Variants of a minibinder against a catechol 2,3-dioxygenase-like lactoylglutathione lyase family enzyme

Target enzyme: MSTNVIRGMDHVGITVSDIDEATRFFSDAFGAEVIYDSVSPSDDDVKGEETENILNLFPGTKITTVRMMKLKHGPGLELFEMKGPEQSQPVRPSDYGLQHFAVYVDDINEAISLFEQAGGKMFTSPQPLMFPTEVGENNFFCYGRTPWGSVIELISLPSKLPYEDHTSLRRWKP

Starting binder: GEEHYRLFQEVVRLIQRAWLLAQRKGDKEAMAETMALLKIAVRSYNDNGDIEGARRVFRALIEILREILEELR

The predicted pose of the binder on its target:
């Protein structure tokens, strides 16, 4: 009898500047839905040394909202609105750390339109996937930023991926 | 086999270079041509019935792409 202690990615945590703005953005851009609030806007703020130690927050930081959202498929998006004496601007994708996450879309141009109408900004027009492992007809990607600066990739892979000929492992597919 | 995939990789590398140069120059005709060649390469690679035919296609595409790259320089 074997046990598999690791089952997969549960969610991604995102610090946002304004919970109402971020909720509207994810809803408008991706059809995301709020599942629940762990800390609602009407609750007392979560703060203090114990919270700071547990979450490794800069001293004096308070959490005003913790909101779990979902896309149609995949892991959850856990949004944190925090206020504190030290909050740095978002890093460039070339800095160390969590660089981006990707949202799979059926139509890259429609998804870009929704992303921008919701207040995001794409870095470029759609780009074809050019790695030999991923190249295919109509395989496209595009990176952009949310209004608070998170980097998100939009990706569409309607064509077979060449890597599939060389391994039995498969990417997660929604 | 291995040479079939190696030729495909070279085609894709040349397509990437041509696409990036065409996009930088705003040359929409070259961008469209490069995407058409990509479609040919991918369809030939995915056609498991004729490996030797795919190799011939890849070699021809390499020659075409080198000409496109020269024109874009």
């Amino acid at each position: 009898m074997s046990t598999n202690v690791i089952r997969g990615m549960d969610h991604v945590g995102i610090t946002v500047s304004d919970i109402d703005e971020a909720t509207r953005f994810f809803s408008d851009a991706f059809g995301a839905e709020v599942i629940y609030d762990s800390v609602s806007p009407s609750d007392d703020d979560v703060k203090g040394e114990e919270t700071e130690n547990i979450l490794n927050l800069f001293p004096g930081t308070k959490i005003t909202t913790v909101r779990m959202m979902k896309l149609k498929h995949g892991p959850g998006l856990e949004l944190f609105e925090m206020k504190g004496p030290e909050q740095s601007q978002p890093v460039r994708p070339s800095d160390y750390g969590l660089q981006h996450f990707a949202v799979y879309v059926d139509d890259i141009n429609e998804a870009i339109s929704l992303f921008e109408q919701a207040g995001g900004k794409m870095f470029t027009s759609p780009q074809p996937l050019m790695f030999p492992t991923e190249v295919g007809e109509n395989n496209f990607f595009c990176y952009g930023r949310t209004p608070w600066g998170s980097v998100i990739e939009l990706i569409s892979l309607p064509s077979k991926l060449p890597y599939e000929d060389h391994t039995s492992l498969r990417r997660w597919k929604p | 086999g291995e040479e079939h995939y190696r030729l495909f990789q070279e085609v894709v590398r040349l397509i990437q270079r041509a696409w990036l140069l065409a996009q930088r120059k705003g040359d929409k005709e070259a961008m469209a041509e490069t995407m058409a060649l990509l479609k040919i390469a991918v369809r030939s690679y995915n056609d498991n019935g004729d490996i030797e035919g795919a190799r011939r296609v890849f070699r021809a595409l390499i020659e075409i792409l080198r000409e496109i790259l020269e024109e874009l320089r």

Every structure and outcome here is computed, not measured in an experiment.

1. Q: The starting binder is the first incumbent. Its Gln23 hydrogen-bonds to target Gln127, and its Val42 rests on target Val135 and Gly136. Do isoleucines in place of both leave predicted binding intact? A: No, they impair it. No reliable complex emerges, so neither mutation can be singled out.

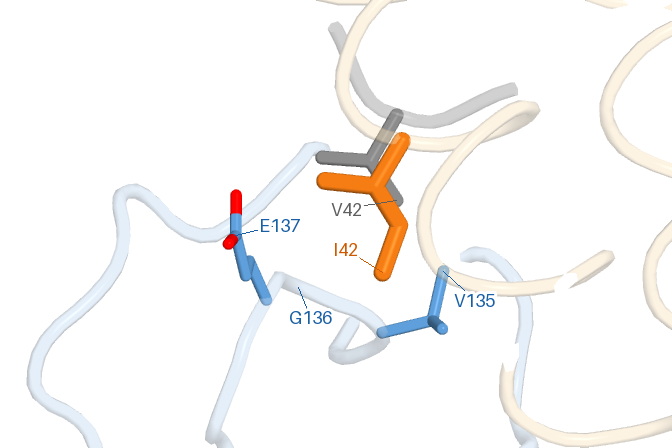
Isoleucine (orange) in place of binder Val42 (gray), with target Val135, Gly136 and Glu137 (blue). These views use one predicted model apiece and draw its polar contacts as dashes; the description keeps to bonds found in a majority of the models.

2. Q: Binder Tyr5 touches target His166, and binder Gln23 bonds to target Gln127. Is a variant with phenylalanine in place of Tyr5 and aspartate in place of Gln23 predicted to bind more strongly? A: No, more weakly. Its placement is uncertain, though aspartate may be too short to keep the hydrogen bond.

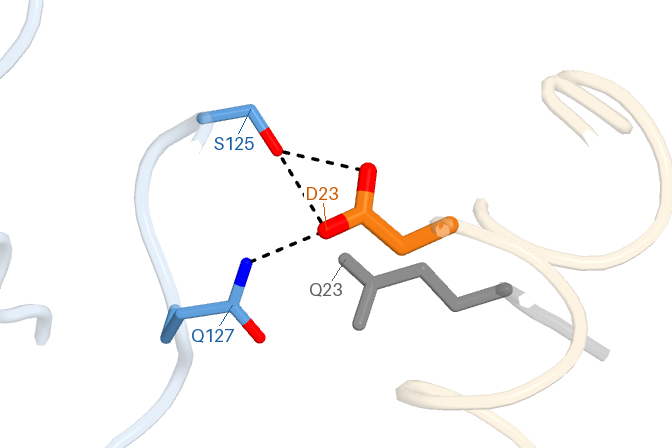
Aspartate in place of binder Gln23, with target Ser125 and Gln127.

3. Q: Binder Val12 sits against target Met130, Pro132 and Val135, and binder Lys39 against target Glu137. Do leucine in place of Val12 and threonine in place of Lys39 reduce predicted affinity? A: Yes, they reduce it. There are no dependable contacts to explain why.

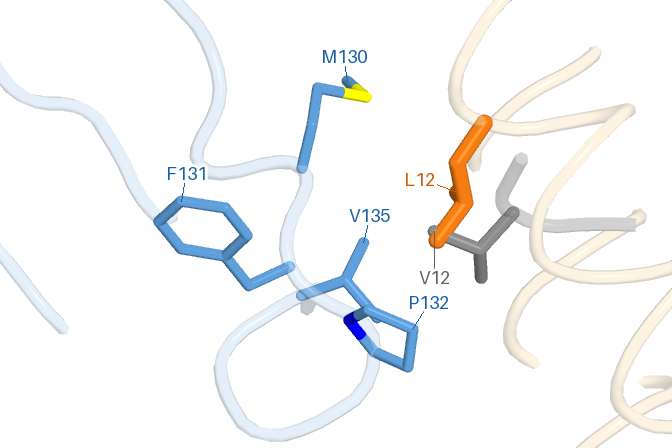
Leucine in place of binder Val12, with target Met130, Phe131, Pro132 and Val135.

4. Q: Phe8, on the binder's first helix, contacts target Val135 and Pro162. Does valine in its place leave modelled binding intact? A: No, it impairs it. The binder finds no clear position, probably because valine cannot span two nonpolar residues as the ring does.

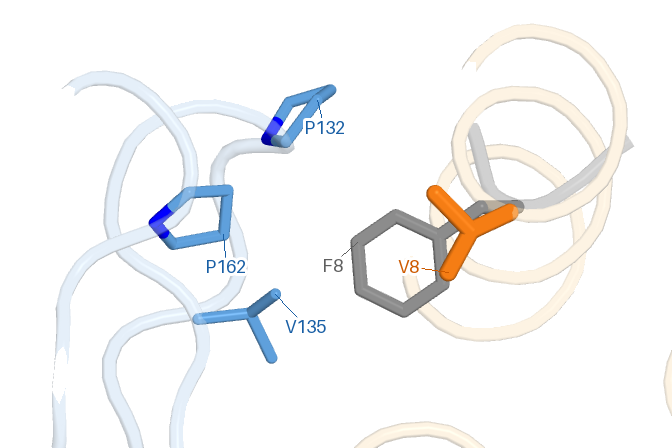
Valine in place of binder Phe8, with target Pro132, Val135 and Pro162.

5. Q: Binder Tyr5 meets target His166, and binder Val12 meets target Met130, Pro132 and Val135. Do serine in place of Tyr5 and isoleucine in place of Val12 make a stronger predicted binder? A: No, a weaker one. The complex is unresolved; either the lost ring or the added bulk could be responsible.

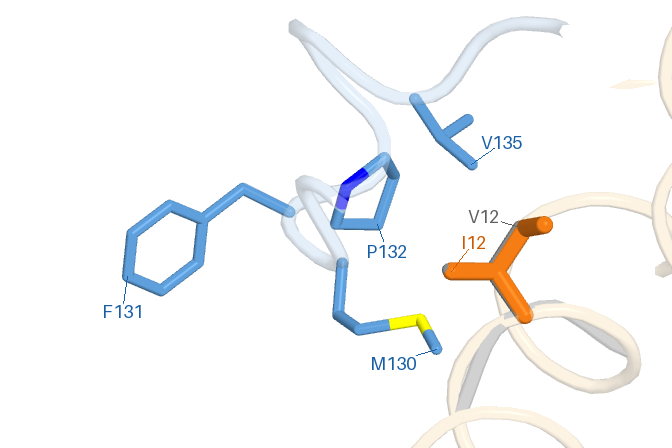
Isoleucine in place of binder Val12, overlaid on the incumbent's pose, with target Met130 and Pro132.

6. Q: Ile15, on the binder's first helix, leans on target Met130. Does leucine in its place reduce predicted affinity? A: No, it raises it greatly, and this variant becomes the incumbent. Leu15 still touches Met130, while binder Val12 gains target Phe131. Moving the side-chain branch away from the backbone may let the helix settle more snugly, though the contacts hardly explain so large a gain.

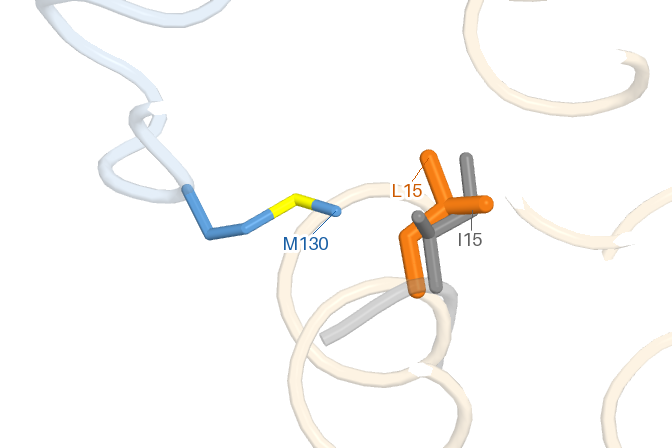
Leucine in place of binder Ile15, with target Met130.

7. Q: Binder Tyr5 touches target His166, and binder Val12 nestles among target Met130, Phe131, Pro132 and Val135. Do lysine in place of Tyr5 and alanine in place of Val12 leave computed binding intact? A: No, they impair it severely. No trustworthy arrangement appears. Alanine may underfill this nonpolar site, and lysine may be a poor substitute for a ring.

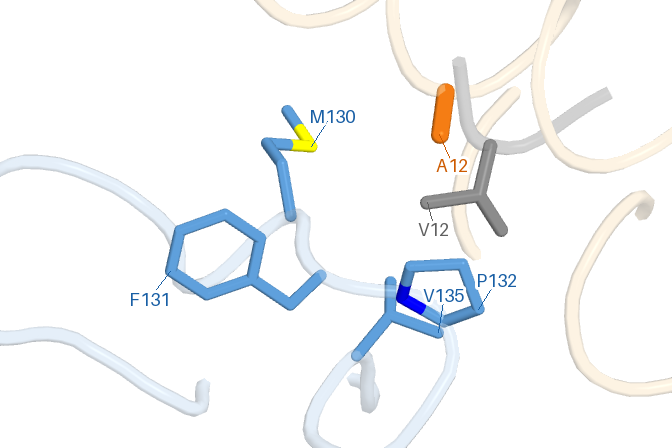
Alanine in place of binder Val12, with target Met130, Phe131, Pro132 and Val135.

8. Q: Binder Gln23 bonds to target Gln127, while Asn48, in a binder loop, has no lasting target contact. Do tyrosine in place of Gln23 and lysine in place of Asn48 make a stronger predicted binder? A: Yes, and both carry forward. Tyr23 rests on target Thr124 and hydrogen-bonds to target Ser125, including its backbone. Lys48 forms a salt bridge with target Asp165. Binder Trp19 also gains packing against Gln127, while binder Tyr5 loses it against target His166. Tyrosine's reach, the charge pairing or both may account for the gain.

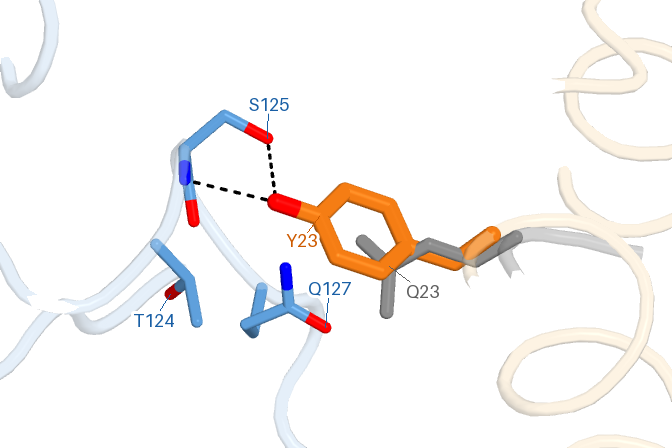
Tyrosine in place of binder Gln23, with target Thr124, Ser125 and Gln127.

9. Q: Binder Tyr23 engages target Thr124 and Ser125. Does aspartate in its place reduce predicted affinity? A: Yes. Asp23 only grazes target Gln127, and binder Trp19 stops packing there, although binder Tyr5 regains target His166. Aspartate appears too short to reach tyrosine's partners.

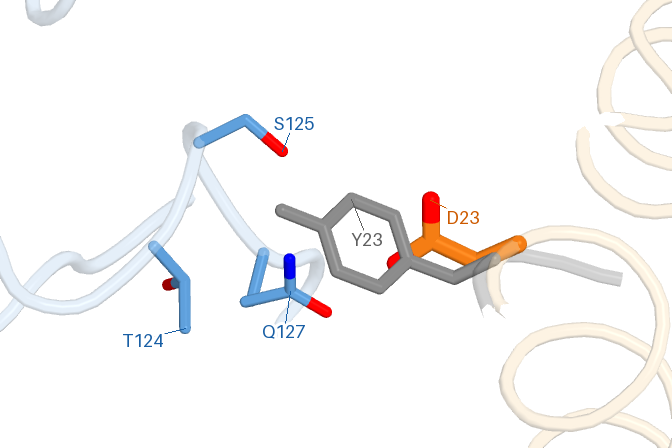
Aspartate in place of binder Tyr23, with target Thr124, Ser125 and Gln127.

10. Q: Binder Trp19 hydrogen-bonds to target Gln127 and covers it, Pro128 and Met130. Binder Tyr45 touches target Pro162 and hydrogen-bonds to target Asp165. Do leucine in place of Trp19 and lysine in place of Tyr45 leave modelled binding intact? A: No, they impair it badly. The binder cannot be placed reliably, plausibly because each lost aromatic supplies both packing and a hydrogen bond.

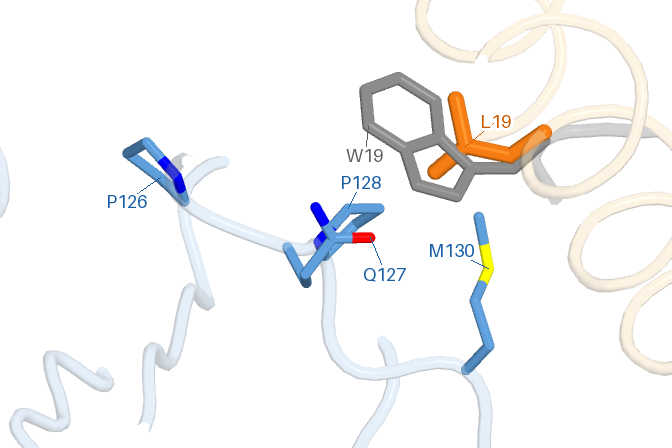
Leucine in place of binder Trp19, overlaid on the incumbent's pose, with target Gln127, Pro128 and Met130.

11. Q: Binder Val12 contacts target Met130, Phe131 and Pro132, and binder Trp19 contacts target Gln127, Pro128 and Met130. Is a variant with leucine in place of each predicted to bind more strongly? A: No, far more weakly. Its geometry is uncertain, but leucine cannot make tryptophan's hydrogen bond and may crowd valine's site.

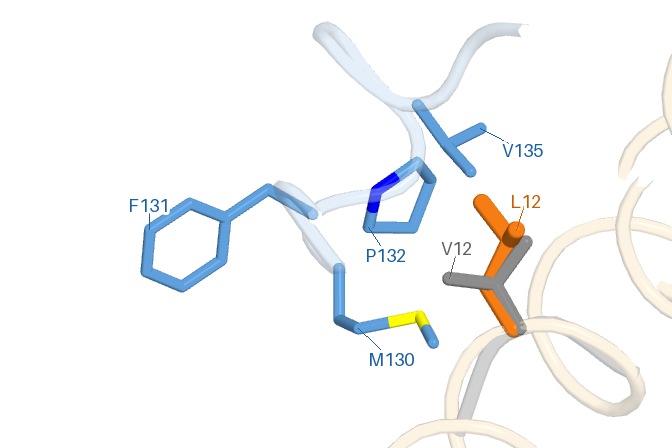
Leucine in place of binder Val12, overlaid on the incumbent's pose, with target Met130, Phe131 and Pro132.

12. Q: Binder Tyr5 only brushes target Pro132, Thr133 and His166, while binder Gln16 lies against target Met130. Do tryptophan in place of Tyr5 and glycine in place of Gln16 reduce predicted affinity? A: No, they raise it, and both join the incumbent. Trp5 presses on target Pro132, Pro162 and His166, whereas Gly16 scarcely reaches Met130. The broader ring plausibly suits these cyclic side chains, but neither mutation is tested alone.

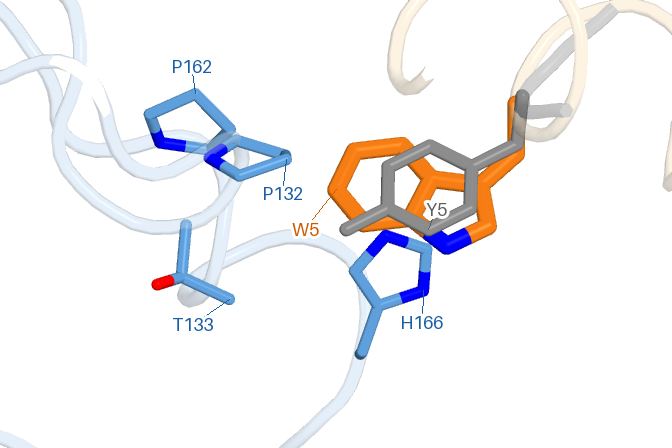
Tryptophan in place of binder Tyr5, with target Pro132, Pro162 and His166.

13. Q: Binder Trp5 spans target Pro132, Pro162 and His166, and binder Val12 meets target Met130, Phe131, Pro132 and Val135. Do aspartate in place of Trp5 and phenylalanine in place of Val12 leave computed binding intact? A: No, it falls sharply. No convincing complex forms. Aspartate puts a charge by largely nonpolar surface, and phenylalanine may be too large.

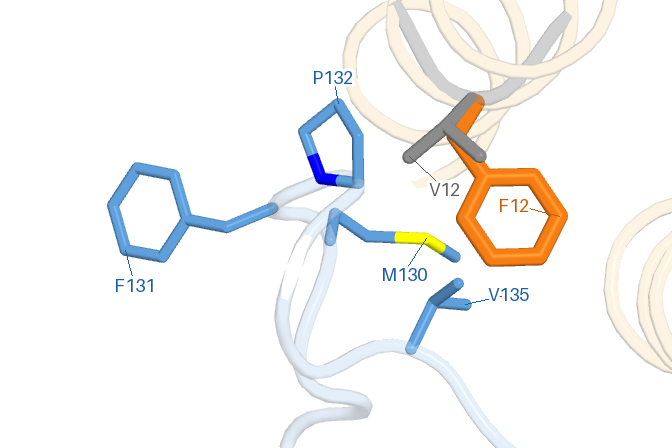
Phenylalanine in place of binder Val12, overlaid on the incumbent's pose, with target Met130 and Pro132.

14. Q: Binder Val12 touches target Met130, Phe131, Pro132 and Val135. Does leucine in its place, with no other mutation, make a stronger predicted binder? A: No, a weaker one. Leu12 loses Phe131 while keeping the other partners, which suggests that compact valine fits this loop better.

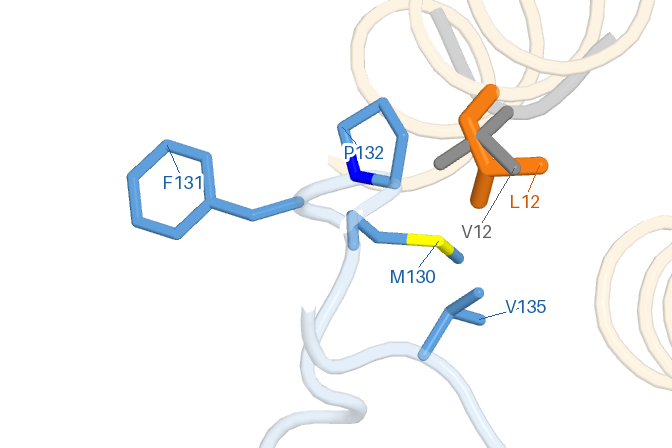
Leucine in place of binder Val12, with target Met130, Phe131, Pro132 and Val135.

15. Q: Binder Leu15 and Leu38 meet target Met130 from different helices, and Leu38 also touches target Val135. Do tyrosine in place of Leu15 and phenylalanine in place of Leu38 reduce predicted affinity? A: Yes, greatly. The binder's position is undetermined; one or both rings may overcrowd the space around Met130.

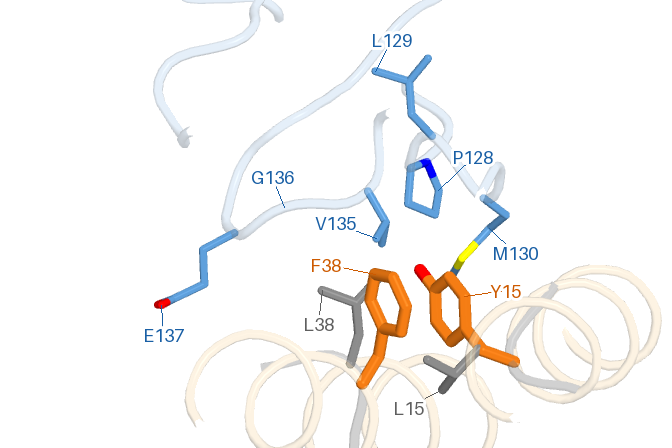
Tyrosine in place of binder Leu15 and phenylalanine in place of Leu38, overlaid on the incumbent's pose, with target Met130 and Val135.

16. Q: Binder Trp19 engages target Gln127, Pro128 and Met130, and binder Tyr23 engages target Thr124, Ser125 and Gln127. Do tyrosine in place of Trp19 and aspartate in place of Tyr23 leave modelled binding intact? A: No, they impair it. Tyr19 keeps only Pro128 and Met130, and Asp23 merely skims Gln127. The hydrogen bonds lost at both positions probably contribute.

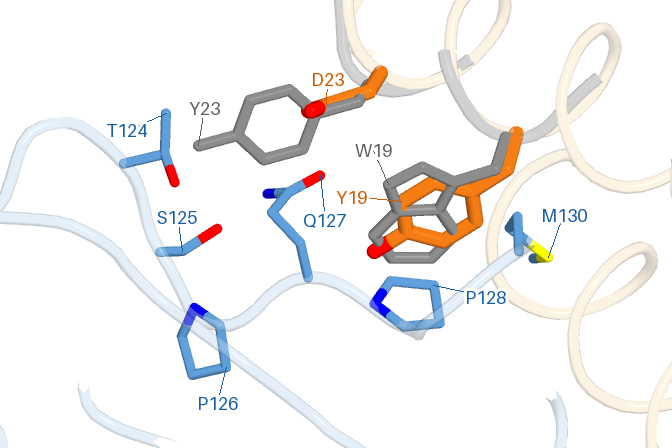
Tyrosine in place of binder Trp19 and aspartate in place of Tyr23, with target Ser125, Gln127, Pro128 and Met130.

17. Q: Binder Tyr23 lies on target Thr124 and Gln127 and hydrogen-bonds to target Ser125. Does asparagine in its place make a stronger predicted binder? A: No, a weaker one. Asn23 makes only glancing contact with Gln127. Since this neutral residue falls short as aspartate does, lost reach and ring surface are likelier causes than charge alone.

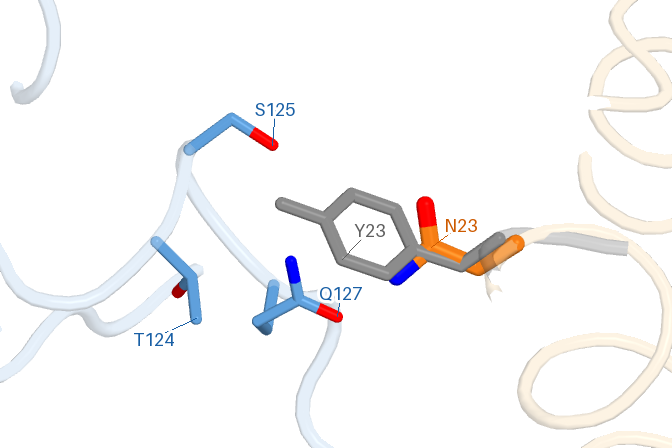
Asparagine in place of binder Tyr23, with target Thr124, Ser125 and Gln127.

The best design overall is variant 12, which carries Trp5, Leu15, Gly16, Tyr23 and Lys48 and is predicted to bind far better than the start.

Its sequence: GEEHWRLFQEVVRLLGRAWLLAYRKGDKEAMAETMALLKIAVRSYNDKGDIEGARRVFRALIEILREILEELR

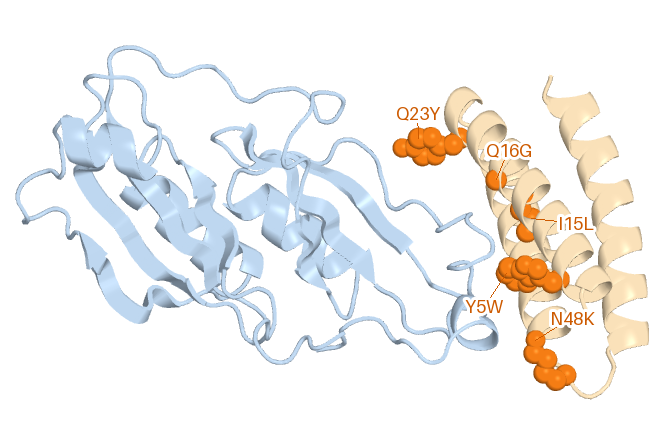
The final complex, with the target pale blue, the binder pale orange and side chains that differ from the start as orange spheres.

The predictions favor closely fitted nonpolar side chains against the target loop from Met130 to Val135: binder Phe8, Val12 and Leu15, accompanied by Leu38 and Val42. Large aromatics flank this core. Binder Trp5 covers target Pro132, Pro162 and His166, while binder Trp19 and Tyr23 combine packing with hydrogen bonds to target Gln127 and Ser125, respectively. In the best model, target Asp165 pairs with binder Tyr45 and Lys48, and target Glu137 with binder Arg43, although no variant isolates these polar contacts.

On the binder, the predictions disfavor valine at position 8, leucine at 12, isoleucine at 15 and short polar residues at 23. Paired mutations also argue, less directly, against other replacements for Val12, removing the ring at 5, shrinking Trp19, or putting aromatics at both 15 and 38.